User: How can a binder cover a protein surface where charged side chains lie among hydrophobic ones, across both helices and loops? My target is a DUF7662 domain-containing protein from Brevundimonas, and my binder is a nanobody.

Target sequence: MAKYDPLRDYLLRQRAAEVDLSFREIERKLGYMLPNRAARPEWWASAGAPGPGEVQKQAWRAAGYDAALVGEERVQFRRHSMPATAE

Starting nanobody: QWQLVESGGGLVQAGGSLRLSCTASGFTGRILMSGWYRQTAGNEREWVAFITMFDVETYADSVKGRFTISRDNAKNTVYLQMNSLKPEDTAVYYCATLADVDPSSDDLKTYWGQGTPVTVSS

Structure prediction before any mutation:
Amino acid sequence: MAKYDPLRDYLLRQRAAEVDLSFREIERKLGYMLPNRAARPEWWASAGAPGPGEVQKQAWRAAGYDAALVGEERVQFRRHSMPATAE
Amino acid sequence: QWQLVESGGGLVQAGGSLRLSCTASGFTGRILMSGWYRQTAGNEREWVAFITMFDVETYADSVKGRFTISRDNAKNTVYLQMNSLKPEDTAVYYCATLADVDPSSDDLKTYWGQGTPVTVSS
Repeated sequence: MAKYDPLRDYLLRQRAAEVDLSFREIERKLGYMLPNRAARPEWWASAGAPGPGEVQKQAWRAAGYDAALVGEERVQFRRHSMPATAE
Repeated sequence: QWQLVESGGGLVQAGGSLRLSCTASGFTGRILMSGWYRQTAGNEREWVAFITMFDVETYADSVKGRFTISRDNAKNTVYLQMNSLKPEDTAVYYCATLADVDPSSDDLKTYWGQGTPVTVSS
């Protein structure tokens, strides 16, 4: 099971266009702590396709969500119509 | 090698119905999400609907209550039932599939069909 699969699968089950989770809630779903870099907004939100070291972004983008840090240790996942492109 | 094959488009009168199909022919990986986009001349592709591997359906506001997405796992096929069609629904409709073809690479990719034209006349 890939590191962020539990978060991906949780989001794939959500009907809501917006899902708010705290770091604690995310860590409970994952079974381990988020890295220190998760406190930085760019760890959650960025334009473009995820790079090789950005496996966490693949998880929520695979569920059709973008993520944003919306407060101290809180994350909003927003499902939207942004196209995903295949090469 | 596998491909997405769309069908079911065509010409229909306003108020009519069409059912689009998209089959992942020859596919052996895992499909996480499938959906439909549409595109009119001179515009970007517009999202229409998604369905996830857990059968969660999500729709664009412009089609809610008129369109229904569904899937048949045994056939690797996703459907878009389009009811109460309007001239504004005229577009080329594209099937899109987010799939894990090679799980060892950790790369998920979105694959696109070639498009099926839909024309709704008044």

Reply: It has to bury nonpolar surface while leaving polar groups with partners or water, and the starting nanobody has no reliably predicted position on the target. All structures and binding effects here are computed, and none has been checked by experiment. Numbering is sequential along each chain and follows no antibody scheme. Each variant is built from, and compared with, the best design so far.

User: Would T58N, in CDR2, strengthen how the binder grips the target?

Reply: Yes, it strengthens predicted binding and is carried forward. The binder now takes a defined position, with N58 just grazing target R79 and H80. Such light contact does not by itself explain the gain.

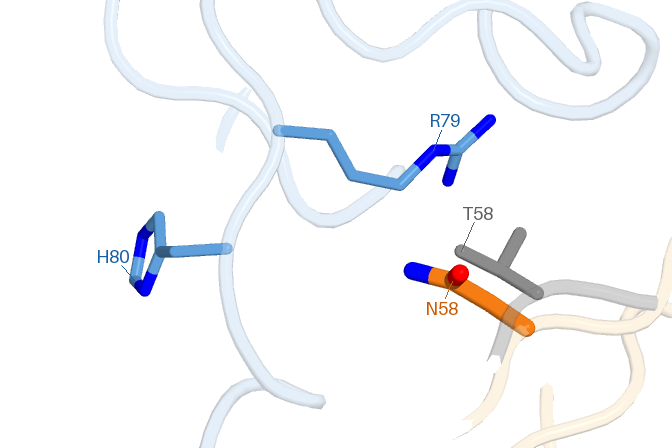
T58N beside target R79 and H80, with the old side chain gray, the new one orange and target residues blue. Each close-up shows one of several predicted models, with close polar atoms joined by dashes; only those that persist from model to model count as bonds in the text.

User: Is binding better after D106G and L108V together in CDR3, or not?

Reply: Far better in the prediction, and both replacements stay. D106 rested against target A2, whereas G106 only brushes A2 and D5. Binder position 108 stays in light contact with target A62 and T85, and now R8. Elsewhere, binder F50 and L98 settle against target G64 and P83 respectively, and the F54 backbone hydrogen-bonds to target R15, while binder T52 and V56 each lose a contact. This variant cannot separate the two replacements' contributions.

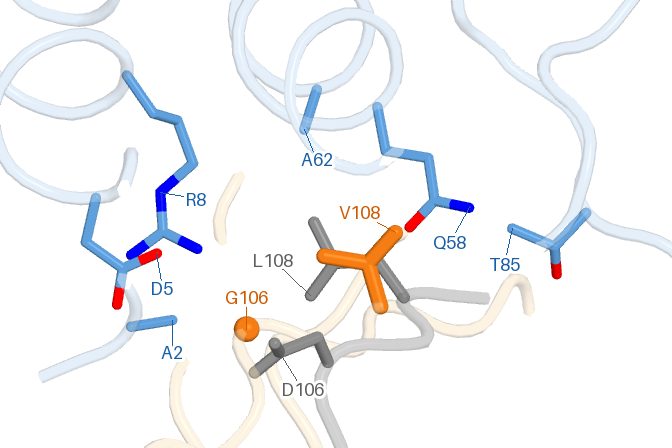
D106G and L108V with target A2, D5, R8, Q58, A62 and T85.

User: What would you expect if M33V were applied to CDR1?

Reply: Expect much weaker binding, so M33 stays. Methionine lies against target A63 and M82, while the shorter, branched valine only skims L12 and A62. Binder Y37 also loses its hydrogen bond to the target M82 backbone. This hydrophobic patch probably needs methionine's reach.

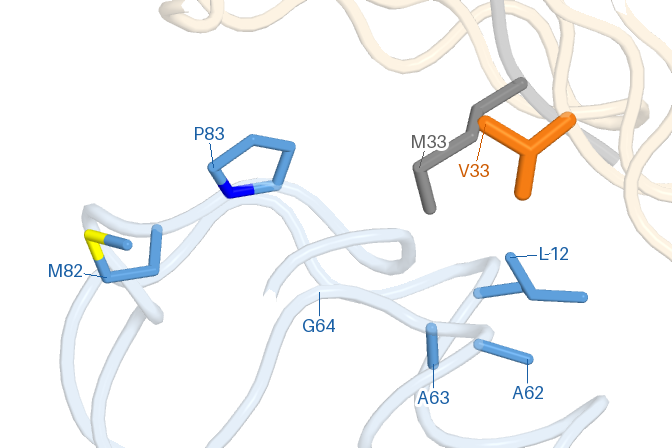
M33V among target L12, A62, A63, G64, M82 and P83.

User: Would D55E, in CDR2, strengthen the grip?

Reply: No, predicted binding stays roughly where it was, and D55 is kept. Either acid hardly reaches target R15, so the extra carbon seems to add nothing.

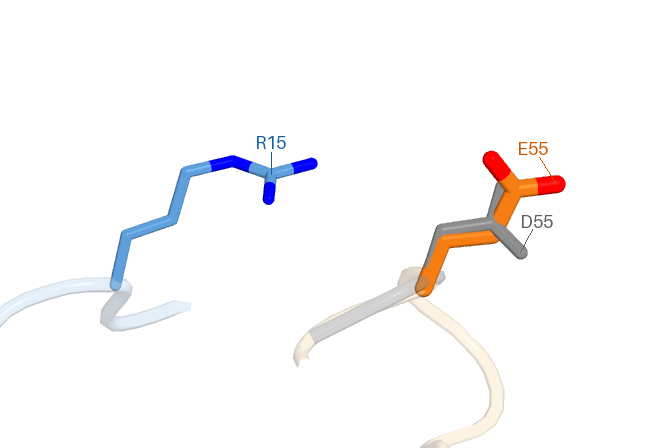
D55E near target R15.

User: Is binding better after R30W in CDR1 plus G106S in CDR3, or not?

Reply: It's predicted to be far worse, with no dependable placement of the binder, so neither is kept. R30 formed a salt bridge with target D9, which tryptophan cannot make, and G106 lightly touched target A2 and D5. Either replacement, or both, could be responsible.

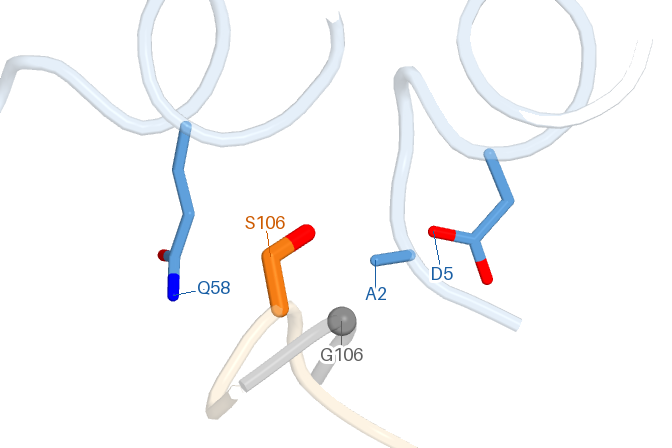
G106S with target A2, D5 and Q58.

User: What would you expect from D100E, in CDR3?

Reply: Expect stronger binding, and E100 joins the best design so far. Both acids form a salt bridge with target R8 while sitting near the like charge of target D5. Since the partners are unchanged, the longer side chain may simply balance that attraction and repulsion more comfortably.

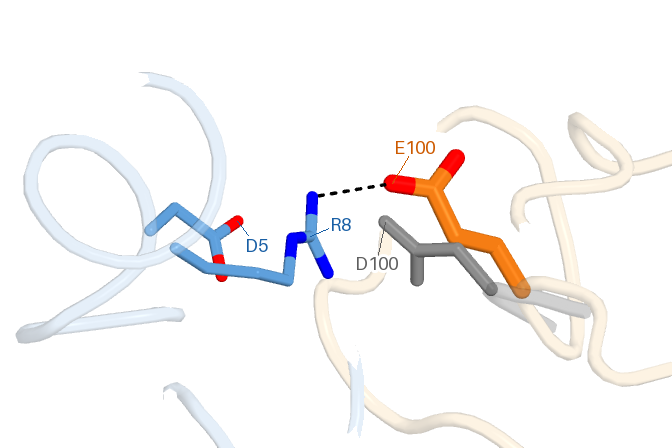
D100E beside target D5 and R8.

User: Would E57P, in CDR2, tighten the binder's hold?

Reply: No, the modelled hold is about the same, so E57 remains. Glutamate grazes target R79, and proline grazes R15. Binder F54 and D55 lose their backbone hydrogen bonds to target R15, while binder T52 gains one to the target L12 backbone, perhaps compensating.

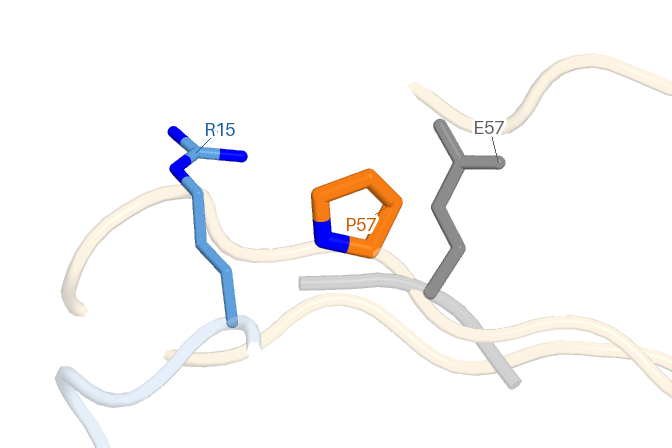
E57P near target R15.

User: Is binding better after G106D, which restores the original CDR3 aspartate, or not?

Reply: No, it's computed to be far worse, and G106 stays. Glycine sits lightly by target A2, D5 and R8, whereas aspartate lies against target V55. Binder F50 loses target G64, and binder F54 its bond to R15. This isolates glycine's value: the loop probably benefits from its flexibility or small size, or from lacking an acid near target D5.

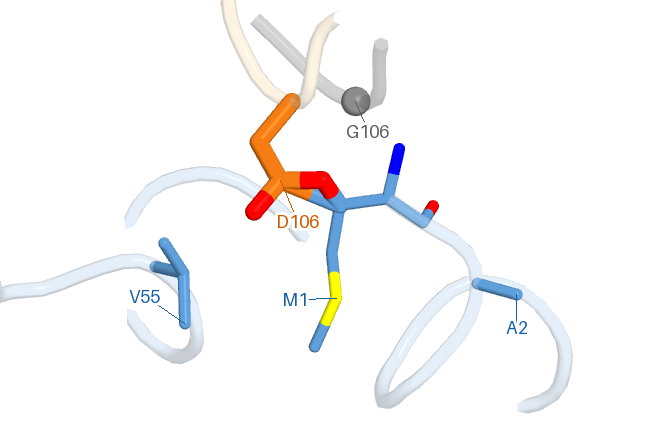
G106D with target M1, A2 and V55, the old binder laid onto the new pose.

User: What would you expect if N58T put threonine back in CDR2?

Reply: Expect much weaker binding, so N58 is retained. Both residues lean on target R79, but only asparagine hydrogen-bonds to the target H80 backbone. Binder R30 also loses its salt bridge. The amide apparently reaches a partner that threonine's hydroxyl cannot.

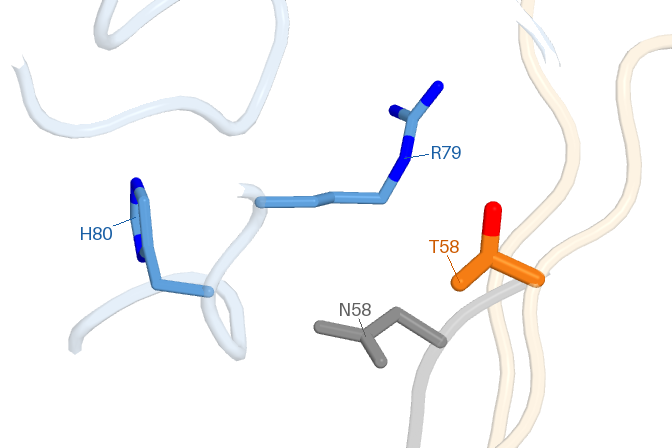
N58T beside target R79 and H80.

User: Would F54Y, in CDR2, strengthen the grip?

Reply: No, predicted binding hardly moves, and F54 stays. Both rings cover target L12 and R13, and the backbone bond to target R15 survives, although binder D55 loses its own. The ring seems to do the work, with no benefit from a hydroxyl.

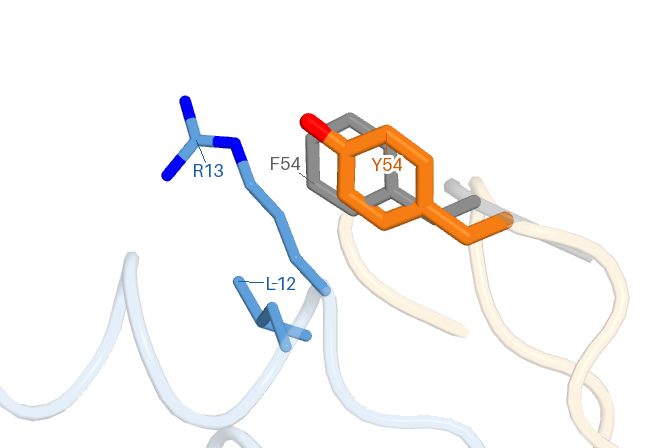
F54Y against target L12 and R13.

User: Is binding better after L32N in CDR1, or not?

Reply: It's far worse in the model, so L32 is kept. Leucine nestles against target R8 and L12. Asparagine keeps L12 and hydrogen-bonds to the target A62 backbone, but the binder shifts, losing its R30 salt bridge and some packing by M33 and W47. The new bond apparently cannot make up for leucine's nonpolar fit.

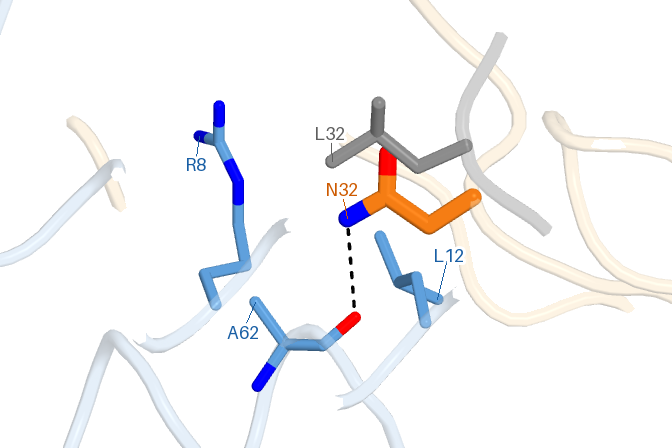
L32N with target R8, L12 and A62.

User: What would you expect from F50L, in CDR2?

Reply: Expect a large loss of binding, so F50 remains. Its ring spans target G64, R79, S81 and M82, while leucine reaches only the last two. Binder W47 also parts from target M82, and the R30 salt bridge goes. The ring's breadth probably matters beyond its hydrophobicity.

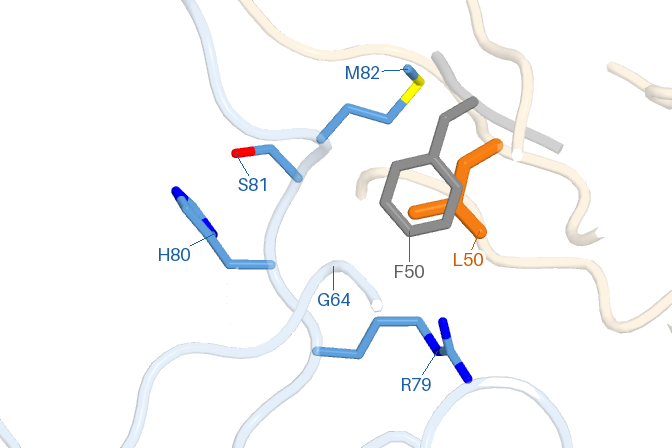
F50L among target G64, R79, H80, S81 and M82.

User: Would N58D, in CDR2, strengthen the binder's hold?

Reply: No, it greatly weakens the predicted hold, and N58 stays. Contact with target R79 and H80 disappears as the binder shifts, leaving aspartate without a consistent partner. Although an acid might seem suited to R79, aspartate's side chain cannot donate a hydrogen bond, which may be what the H80 backbone requires.

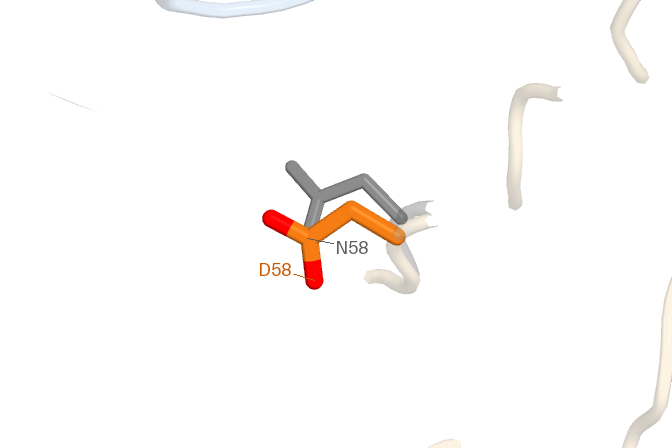
N58D, with the old binder laid onto the new pose and no target residue close enough to draw.

User: Is binding better after R30E in CDR1, or not?

Reply: No, it's predicted to be far worse, and the binder has no convincing position, so R30 is kept. Arginine pairs with target D9 despite the nearby positive charge of target R8. Reversing the charge probably turns that pairing into repulsion, which any attraction to R8 fails to offset.

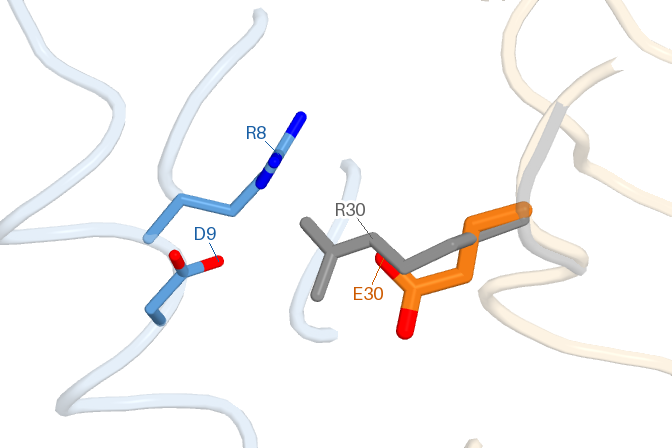
R30E with target R8 and D9, the variant laid onto the earlier design's pose.

User: What would you expect if D55L were applied to CDR2?

Reply: Expect roughly unchanged binding, so D55 stays. Its backbone hydrogen bond to target R15 gives way to a glancing contact. With glutamate and leucine both tolerated, this side chain seems to contribute little.

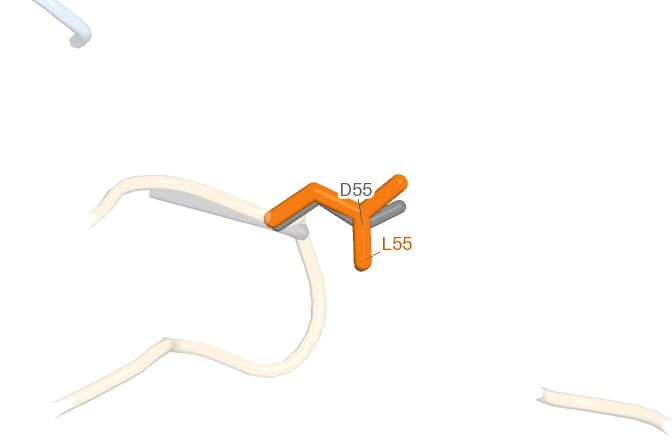
D55L, with no target residue close enough to draw.

User: Would L98A, in CDR3, strengthen the grip?

Reply: No, it weakens the modelled grip, and L98 remains. Leucine fits against target A62 and P83, while alanine makes no lasting contact and probably leaves a gap. Binder M33 loses its packing against target M82, and binder Y37 trades its hydrogen bond there for packing.

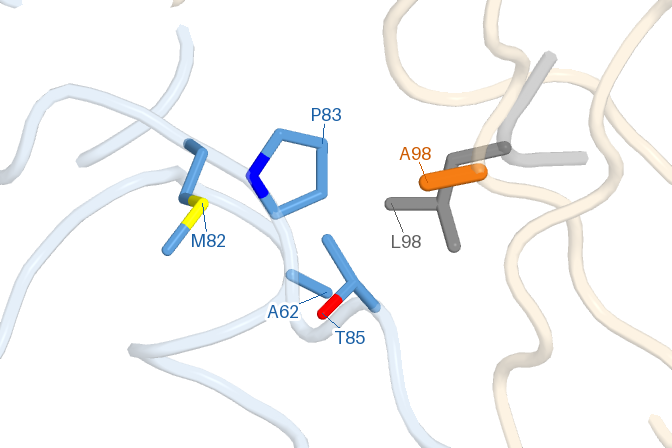
L98A with target A62, M82, P83 and T85.

User: Is binding better after S34D in CDR1 plus F54D in CDR2, or not?

Reply: It's computed to be far worse, with no trustworthy arrangement of the complex, so both are dropped. S34 brushed target M82, and F54 covered target L12 and R13. Both replacements bring charge toward nonpolar surface, which is probably costly, but their effects cannot be separated.

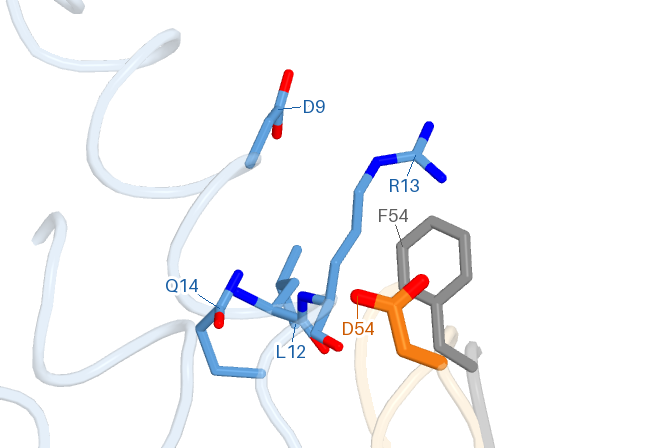
F54D with target D9, L12, R13 and Q14, the variant laid onto the earlier design's pose.

User: What would you expect from L98F, in CDR3?

Reply: Expect much weaker binding, so L98 stays. Phenylalanine still meets target A62 and P83, but binder R30, F50 and F54 lose their respective interactions with target D9, G64 and R15. The ring may disturb the wider fit, suggesting that alanine is too small here and phenylalanine too bulky.

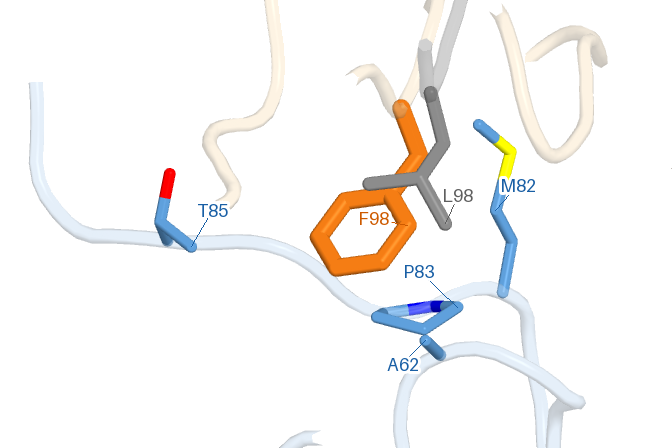
L98F with target A62, M82, P83 and T85.

User: Which design is best overall?

Reply: The one carrying T58N, D100E, D106G and L108V. Its predicted binding is far better than the starting nanobody's, with moderate confidence in the modelled interface.

Final nanobody: QWQLVESGGGLVQAGGSLRLSCTASGFTGRILMSGWYRQTAGNEREWVAFITMFDVENYADSVKGRFTISRDNAKNTVYLQMNSLKPEDTAVYYCATLAEVDPSSGDVKTYWGQGTPVTVSS

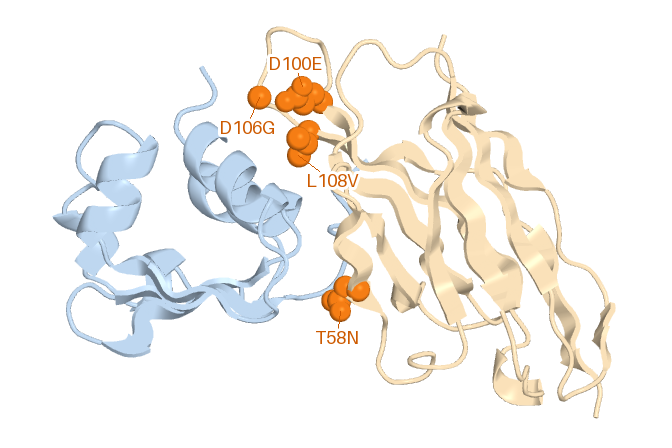
The whole final complex, with the target pale blue, the binder pale orange and side chains that differ from the start as orange spheres.

User: What does this target want from a binder?

Reply: The predictions favor closely fitted hydrophobic side chains: leucine at binder position 32 against target R8 and L12, methionine at 33 and phenylalanine at 50 around target M82, and leucine at 98 against target A62 and P83. At 54, phenylalanine or tyrosine can cover target L12 and R13. Binder Y37, W47, A96, T110 and W112 also engage the target's S81 to T85 stretch, though no variant probes them.

Among polar contacts, they favor binder R30 opposite target D9, E100 opposite target R8, and N58 at the target H80 backbone. Glycine is preferred at binder position 106, V108's own contribution is unresolved, and 55 and 57 tolerate the replacements tried. The predictions argue against shrinking 33 or 50, making 32 polar, resizing 98, returning 58 to threonine, or placing an acid at 30, 58 or 106.